# Engineering an antibody Fv against head decoration protein D

The target is head decoration protein D: MKTEFSVLNISAGSEPLPTMTGHIAAGQGQLAARTPLMLGADASAGKLVKWDGTAGTAVTMTVGAVDATTAKTAPVHKSGCINAAAVAWPETVLTMEAKRAGFLGSPISIEEVK

The starting Fv, with VH and VL each numbered sequentially, is: VH: QVQLQESGPGLVKPSETLSLTCTVSGFSLKGYNWHWVRQAPGKGLEWLGVIFQRGNTLYNTPFTSRLTISVDTSKNQFSLKLSSVTAADTAVYYCARRRRPGFDHWGQGTLVTVSS VL: EIVLTQSPDFQSVTPKEKVTITCRASQSVGRNLHWYQQKPDQSPKLLIKHASTLESGIPSRFSGSGSGTDFTLTINSLEAEDAATYYCQQDASFPLTFGQGTKLEIK

Modelled complex:
Amino acid sequence: MKTEFSVLNISAGSEPLPTMTGHIAAGQGQLAARTPLMLGADASAGKLVKWDGTAGTAVTMTVGAVDATTAKTAPVHKSGCINAAAVAWPETVLTMEAKRAGFLGSPISIEEVK
Amino acid sequence: QVQLQESGPGLVKPSETLSLTCTVSGFSLKGYNWHWVRQAPGKGLEWLGVIFQRGNTLYNTPFTSRLTISVDTSKNQFSLKLSSVTAADTAVYYCARRRRPGFDHWGQGTLVTVSS
Amino acid sequence: EIVLTQSPDFQSVTPKEKVTITCRASQSVGRNLHWYQQKPDQSPKLLIKHASTLESGIPSRFSGSGSGTDFTLTINSLEAEDAATYYCQQDASFPLTFGQGTKLEIK
């Protein structure tokens, strides 16, 4: 049986996907590429943590995989339209509406590529 | 330390515009999403809308044509305008903050009565 | 729009007893469901966030459980000061919605 790895287009728009340096809090564990992130609170104030599915609070996502067992500096997406199929969504976020809603208020938009 | 306080007229005539301001002290408006929630007397809580940290807004469906939420960062305030009010808009109006799960800070609320 | 339905609407309870309040969502909200306490003439106060996490300063007799569509707020050994109206609220999807409320009174 032939196994093929399809290259998934990360972008859902025509513009480049700019990146920036993200400061990710300790205790986030292994983060896959394009894991949504939100701003931390309390001990994690000023740092990024895994997005928990809360509407309107996702601010960025990882570019590549990151081991954030300890605090890490890593590339994150600054803005752009990102293909929903390329994102490592929390298991509880199931609909395109919830996926788009997560990033309302951020410079990132989420769309399906067809 | 973070305090929210609603202010504005307590009485508004039908068909006029209800206008409220939330003054935030102890913290900057930047970095948070700012919400309005209301509660008709003896009734439950109703979410009205949000202004996001980028300045874009989202309104609950029944209010999309009547509601405007805006921010004045120089005064550390955000505001609500609700046009064409009726008696059904009589309620206690709360401003609230949400950055993480849940509304963690609320104003004390201000009653607005819509009456001739 | 996600409708949250609480049960019961009203309950008269004896101090020291266990109280259970339920919230059912019309669609899955994952764990993005929160509980508030509101006493007369006061603002709502966040009790439980993210289904089961107790907000700082809230007595340990309060607990929350559930995921998806079915959620429970429990008060183990009710105190007189717990007489209030309790609301569930979801922030998984816009518009944000609240349950209709559950009023607890002391017998």

All structures and binding outcomes described here are computational predictions, and none has been measured.

## CDR-L1, CDR-L3 and CDR-H2

The first candidate changes G to L at position 30 of VL, where the glycine in CDR-L1 only grazes target T92. The calculation disfavors it relative to the starting Fv, which serves as the reference until a candidate surpasses it. No reliable pose emerges for the variant. The loop may lack room for leucine, or may need the backbone freedom of glycine.

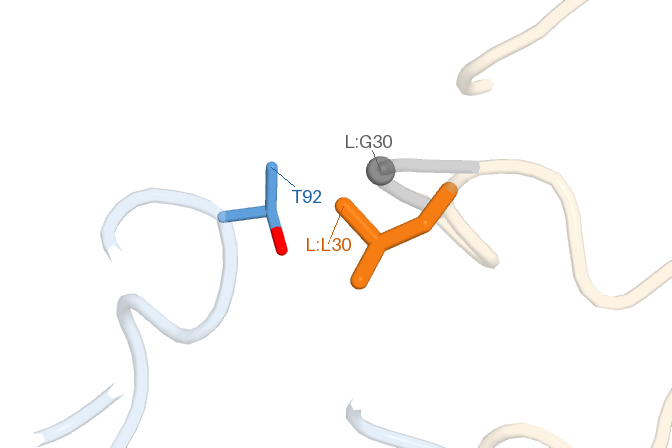
G to L at VL position 30 is shown with target T92, with the old side chain in gray, the new one in orange and the target in blue. The close-ups each come from a single predicted structure, whose polar contacts are dashed; the discussion ignores those that don't recur across predictions.

In CDR-L3, VL F94 rests against target A55, G56, A101 and L104. Mutating F to A at position 94 is predicted to weaken binding. The resulting geometry is uncertain, but a methyl group probably cannot cover the nonpolar patch that the ring spans.

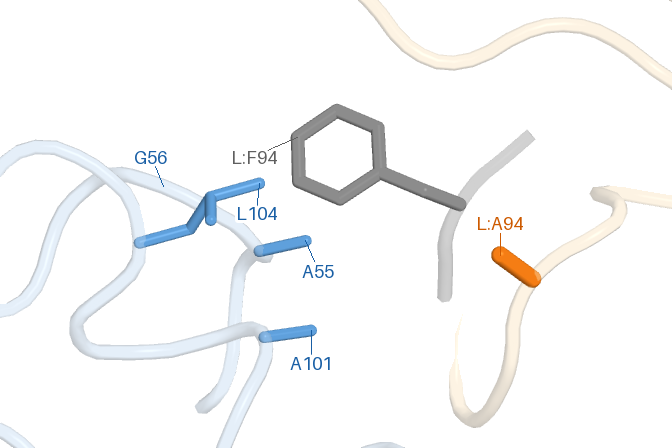
F to A at VL position 94 is shown with target A55, G56, A101 and L104.

The next candidate returns to the glycine near target T92, with G to T at position 30 of VL. It is inferior by the score and cannot be placed with confidence. Since a small polar residue and a larger nonpolar one both fare poorly, glycine's size or flexibility may be what matters.

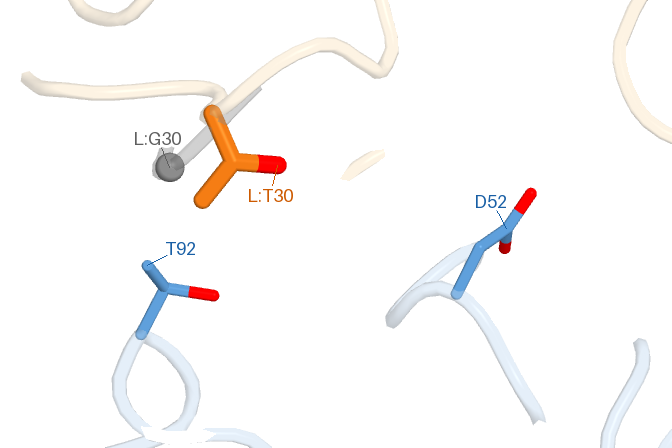
G to T at VL position 30 is shown with target D52 and T92.

One candidate pairs F to H at position 52 of VH with F to L at position 94 of VL. VH F52, in CDR-H2, lies against target L104 and G105, adjoining the patch under VL F94. Together the mutations are predicted to impair binding. Poorer nonpolar coverage around target L104 is plausible, although there is no dependable pose and the two effects cannot be separated.

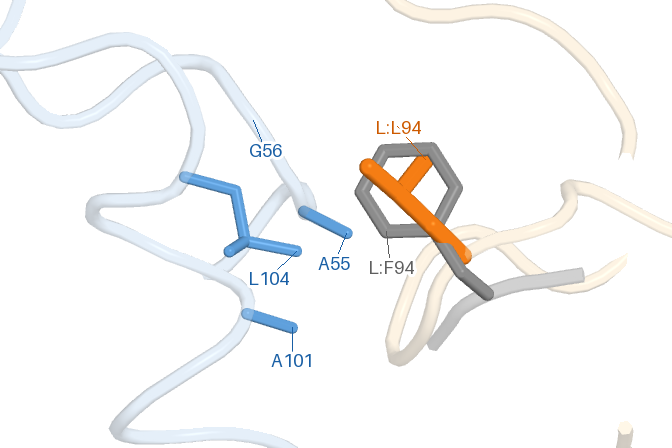
F to L at VL position 94 is shown with target A55, G56, A101 and L104.

VL A92 in CDR-L3 sits at the fringe of target G53, A55 and A98. The mutation A to D at position 92 is disfavored by the calculation. Its contacts are unresolved, but a carboxylate may be costly to bring near these uncharged residues.

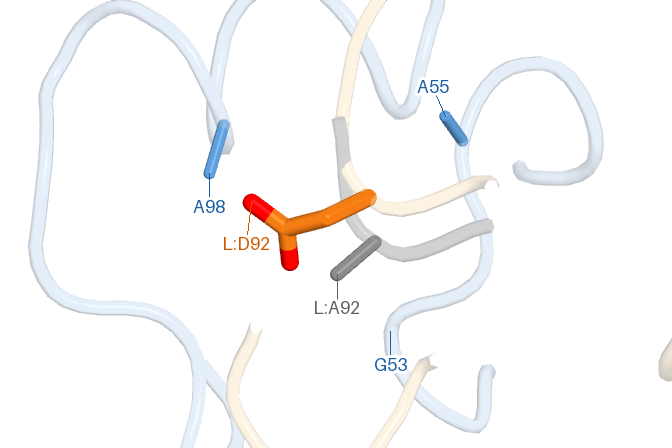
A to D at VL position 92 is shown with target G53, A55 and A98.

F to D at position 52 of VH replaces the ring that meets target L104 and G105. Binding is predicted to weaken, and the model settles on no clear arrangement. A short, charged side chain is presumably a poor partner for the target leucine.

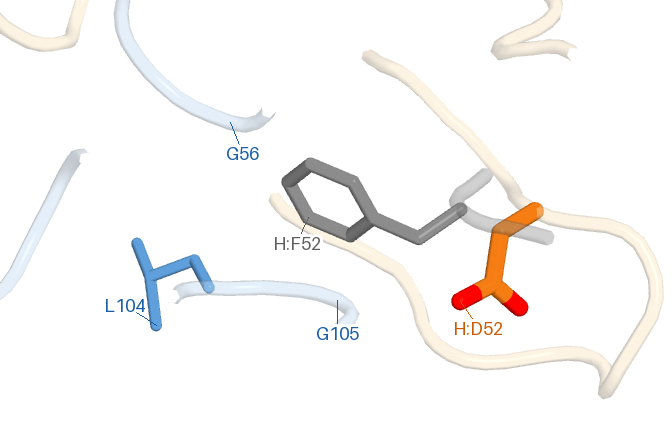
F to D at VH position 52 is overlaid on the reference pose, with target G56, L104 and G105.

Another candidate combines N to D at position 32 and D to G at position 91, both in VL. VL N32 hydrogen-bonds to target T54 and the backbone of target G53, while VL D91 leans on target T54 and shares a backbone-to-backbone hydrogen bond with target A55. The pair is inferior by the score and yields no trustworthy pose. Aspartate lacks the hydrogen-bond donor of asparagine, and glycine may loosen CDR-L3, so either mutation could be responsible.

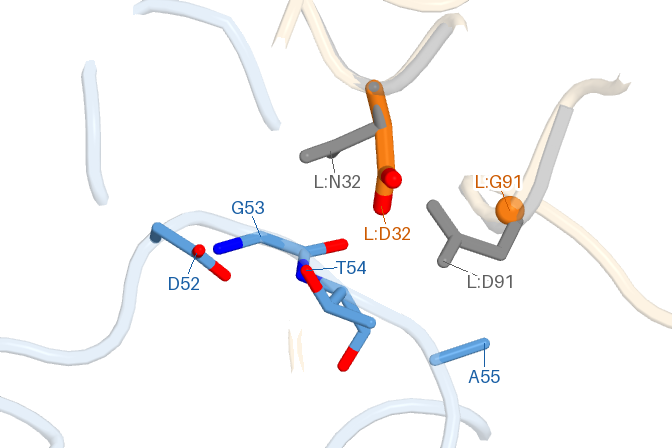
N to D at VL position 32 and D to G at VL position 91 are overlaid on the reference pose, with target D52, G53, T54 and A55.

## CDR-H1

VH G31 makes only marginal contact with target L39. Changing G to E at position 31 is predicted to impair binding, so the starting Fv is still the reference. With no reliable structure for the variant, the contacts offer no explanation.

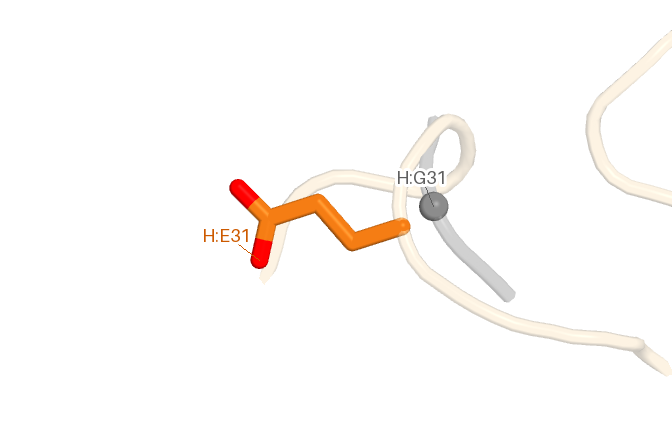
G to E at VH position 31 is shown with no target residue near enough to draw.

## CDR-L3 and CDR-H3

VL S93 just brushes target A55. The mutation S to L at position 93 is predicted to improve binding, and this candidate becomes the reference. The leucine lies against E97 and A98 in a target helix, while the hydrogen bond from VH R99 to the backbone of target G40 disappears. Added nonpolar contact with the alanine and the aliphatic part of the glutamate probably outweighs that loss.

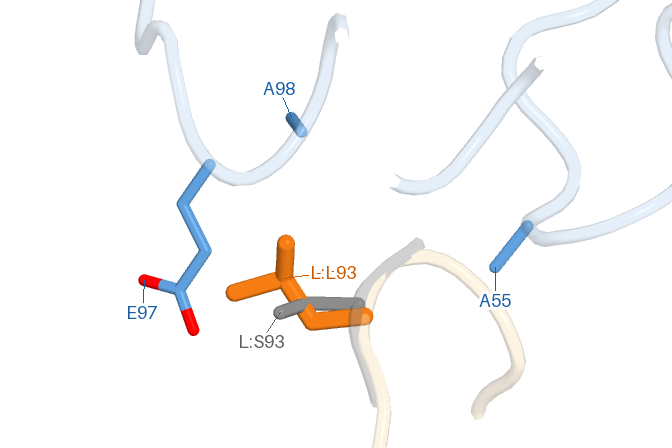
S to L at VL position 93 is shown with target A55, E97 and A98.

In CDR-H3, VH P101 lightly contacts target D52 and T54. With P to Y at position 101, predicted binding is essentially unchanged, and the reference keeps its proline. The tyrosine both presses against target D52 and hydrogen-bonds to it. Elsewhere, VH N56 and R99 gain hydrogen bonds to the backbones of target L104 and G40, respectively, and VH R100 shifts from target A41 to M38. The cost of burying polar groups or losing proline's rigidity may cancel these gains.

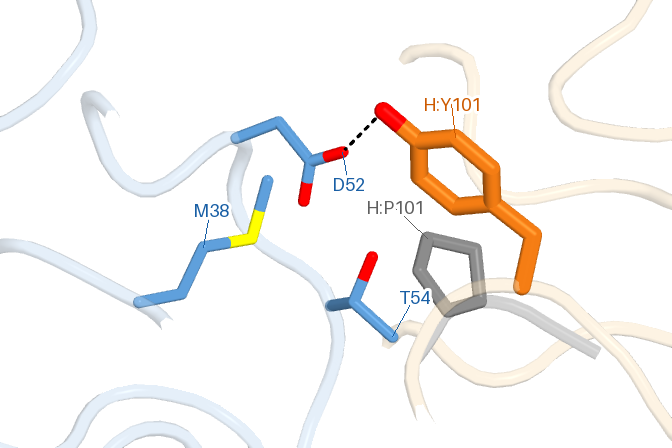
P to Y at VH position 101 is shown with target M38, D52 and T54.

F to S at position 94 of VL replaces a ring that now covers target A55, G56 and L104. The calculation strongly disfavors this candidate and gives it no dependable pose. As with alanine, the likely problem is a nonpolar patch left uncovered, here with a polar hydroxyl beside it.

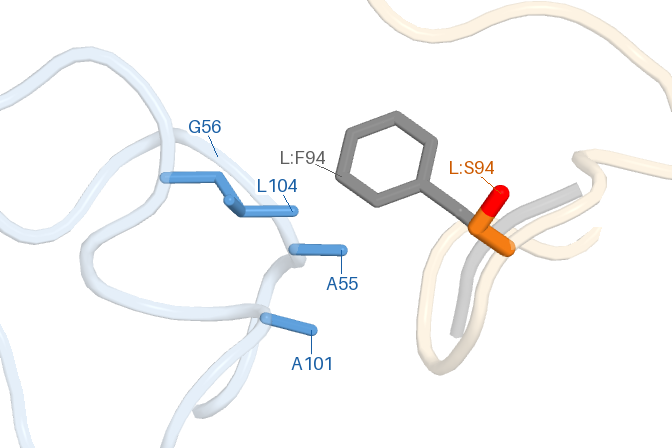
F to S at VL position 94 is overlaid on the reference pose, with target A55, G56, A101 and L104.

## CDR-H2 and CDR-L1

VH L58 in CDR-H2 scarcely reaches target L104. A candidate with L to H at position 58 is superior by the score, and the histidine joins VL L93 in the reference. Its ring settles against target L104 with no new hydrogen bond, which suggests that a flat side chain fits here better than a branched one.

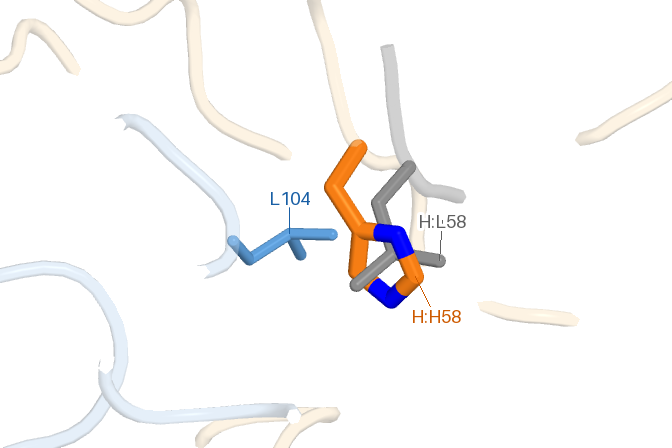
L to H at VH position 58 is shown with target L104.

In this reference, VL N32 lies against target G53 and hydrogen-bonds to its backbone. Mutating N to L at position 32 is predicted to strengthen binding, and the mutation is carried forward. Leucine gives up the hydrogen bond but fits against both target G53 and T54. Close nonpolar contact appears to be worth more here than a polar bond that water can also supply.

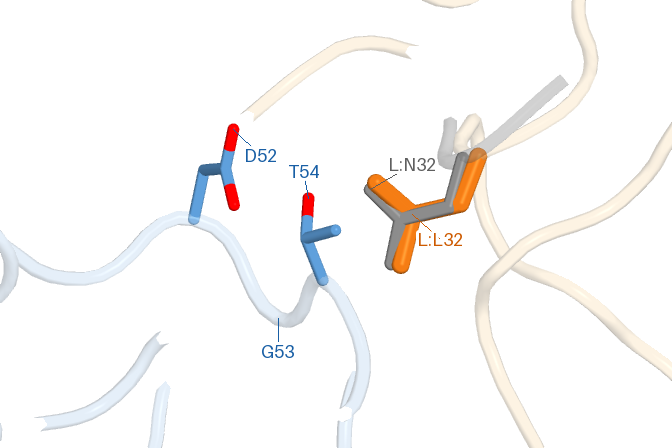
N to L at VL position 32 is shown with target D52, G53 and T54.

VH F52 now spans target G56, L104 and G105. The mutation F to I at position 52 is disfavored by the calculation, so phenylalanine stays. Isoleucine reaches only target L104. VH Q53 and N56 pick up contact with target G105, while VH R54 no longer rests on target S106. Taken with the aspartate result, this suggests that the site needs the breadth of the ring as well as its nonpolar character.

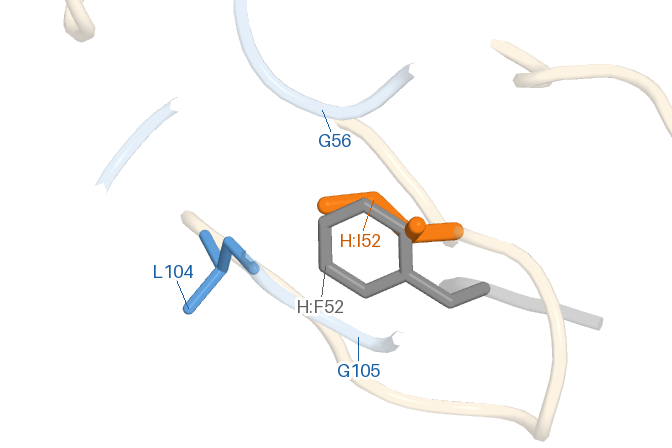
F to I at VH position 52 is shown with target G56, L104 and G105.

## The CDR3 loops of VH and VL

The next candidate combines R to G at position 100 of VH with A to K at position 92 of VL. In the reference, VH R100 lies along target M38, and VL A92 skims target G53, A55 and A101. The calculation favors the pair, and both mutations are kept. The glycine has only glancing contact with target M38, T54 and T57, as does the lysine with target G53, A55, T92, A98 and A101. These contacts do not explain the gain, and neither mutation can be credited alone.

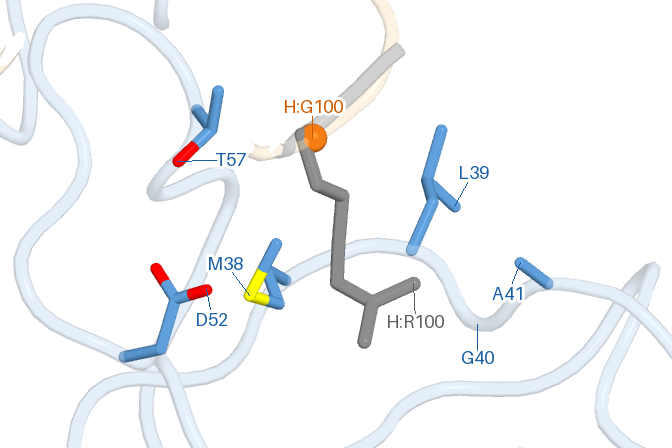
R to G at VH position 100 is shown with target M38, L39, G40, A41, D52 and T57.

## The whole interface

The best design carries VH H58 and G100 together with VL L32, K92 and L93. It is far superior to the starting Fv by the score, and its interface is predicted with confidence.

Its sequence is: VH: QVQLQESGPGLVKPSETLSLTCTVSGFSLKGYNWHWVRQAPGKGLEWLGVIFQRGNTHYNTPFTSRLTISVDTSKNQFSLKLSSVTAADTAVYYCARRRGPGFDHWGQGTLVTVSS VL: EIVLTQSPDFQSVTPKEKVTITCRASQSVGRLLHWYQQKPDQSPKLLIKHASTLESGIPSRFSGSGSGTDFTLTINSLEAEDAATYYCQQDKLFPLTFGQGTKLEIK

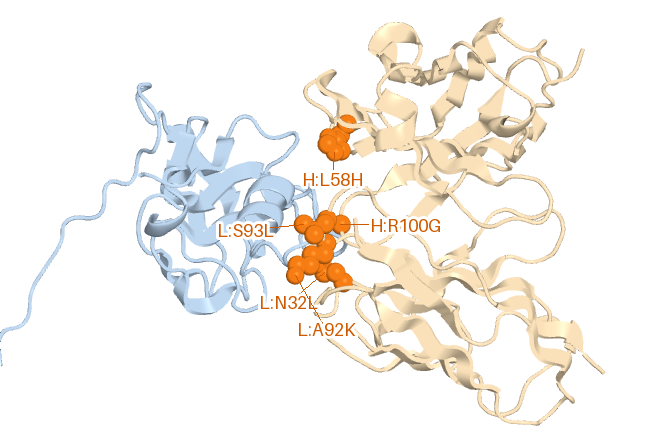
The final complex is shown with the target in pale blue, the Fv in pale orange and the side chains that differ from the start as orange spheres.

The predictions favor a binder that surrounds target L104 with rings: phenylalanines at VH 52 and VL 94, and histidine at VH 58. They also favor leucine at VL 93, against target E97 and A98, and at VL 32, against target G53 and T54. Hydrogen bonds to the target backbone complete the modelled interface, from VH N33 to G56, from VH R98 and VL D91 to A55, and from VH R99 to G40, while VH R54 covers target S106 and P107. None of these five binder residues is mutated alone, so their individual value is unknown.

The calculation argues against small or polar residues at VL 94, aspartate or isoleucine at VH 52, leucine or threonine in place of VL G30, and glutamate in place of VH G31. At VL 92 it disfavors aspartate, and lysine is supported only in combination with glycine at VH 100. Every candidate that introduces an acidic residue is disfavored, whereas each single mutation predicted to improve binding adds close contact through a leucine or a histidine.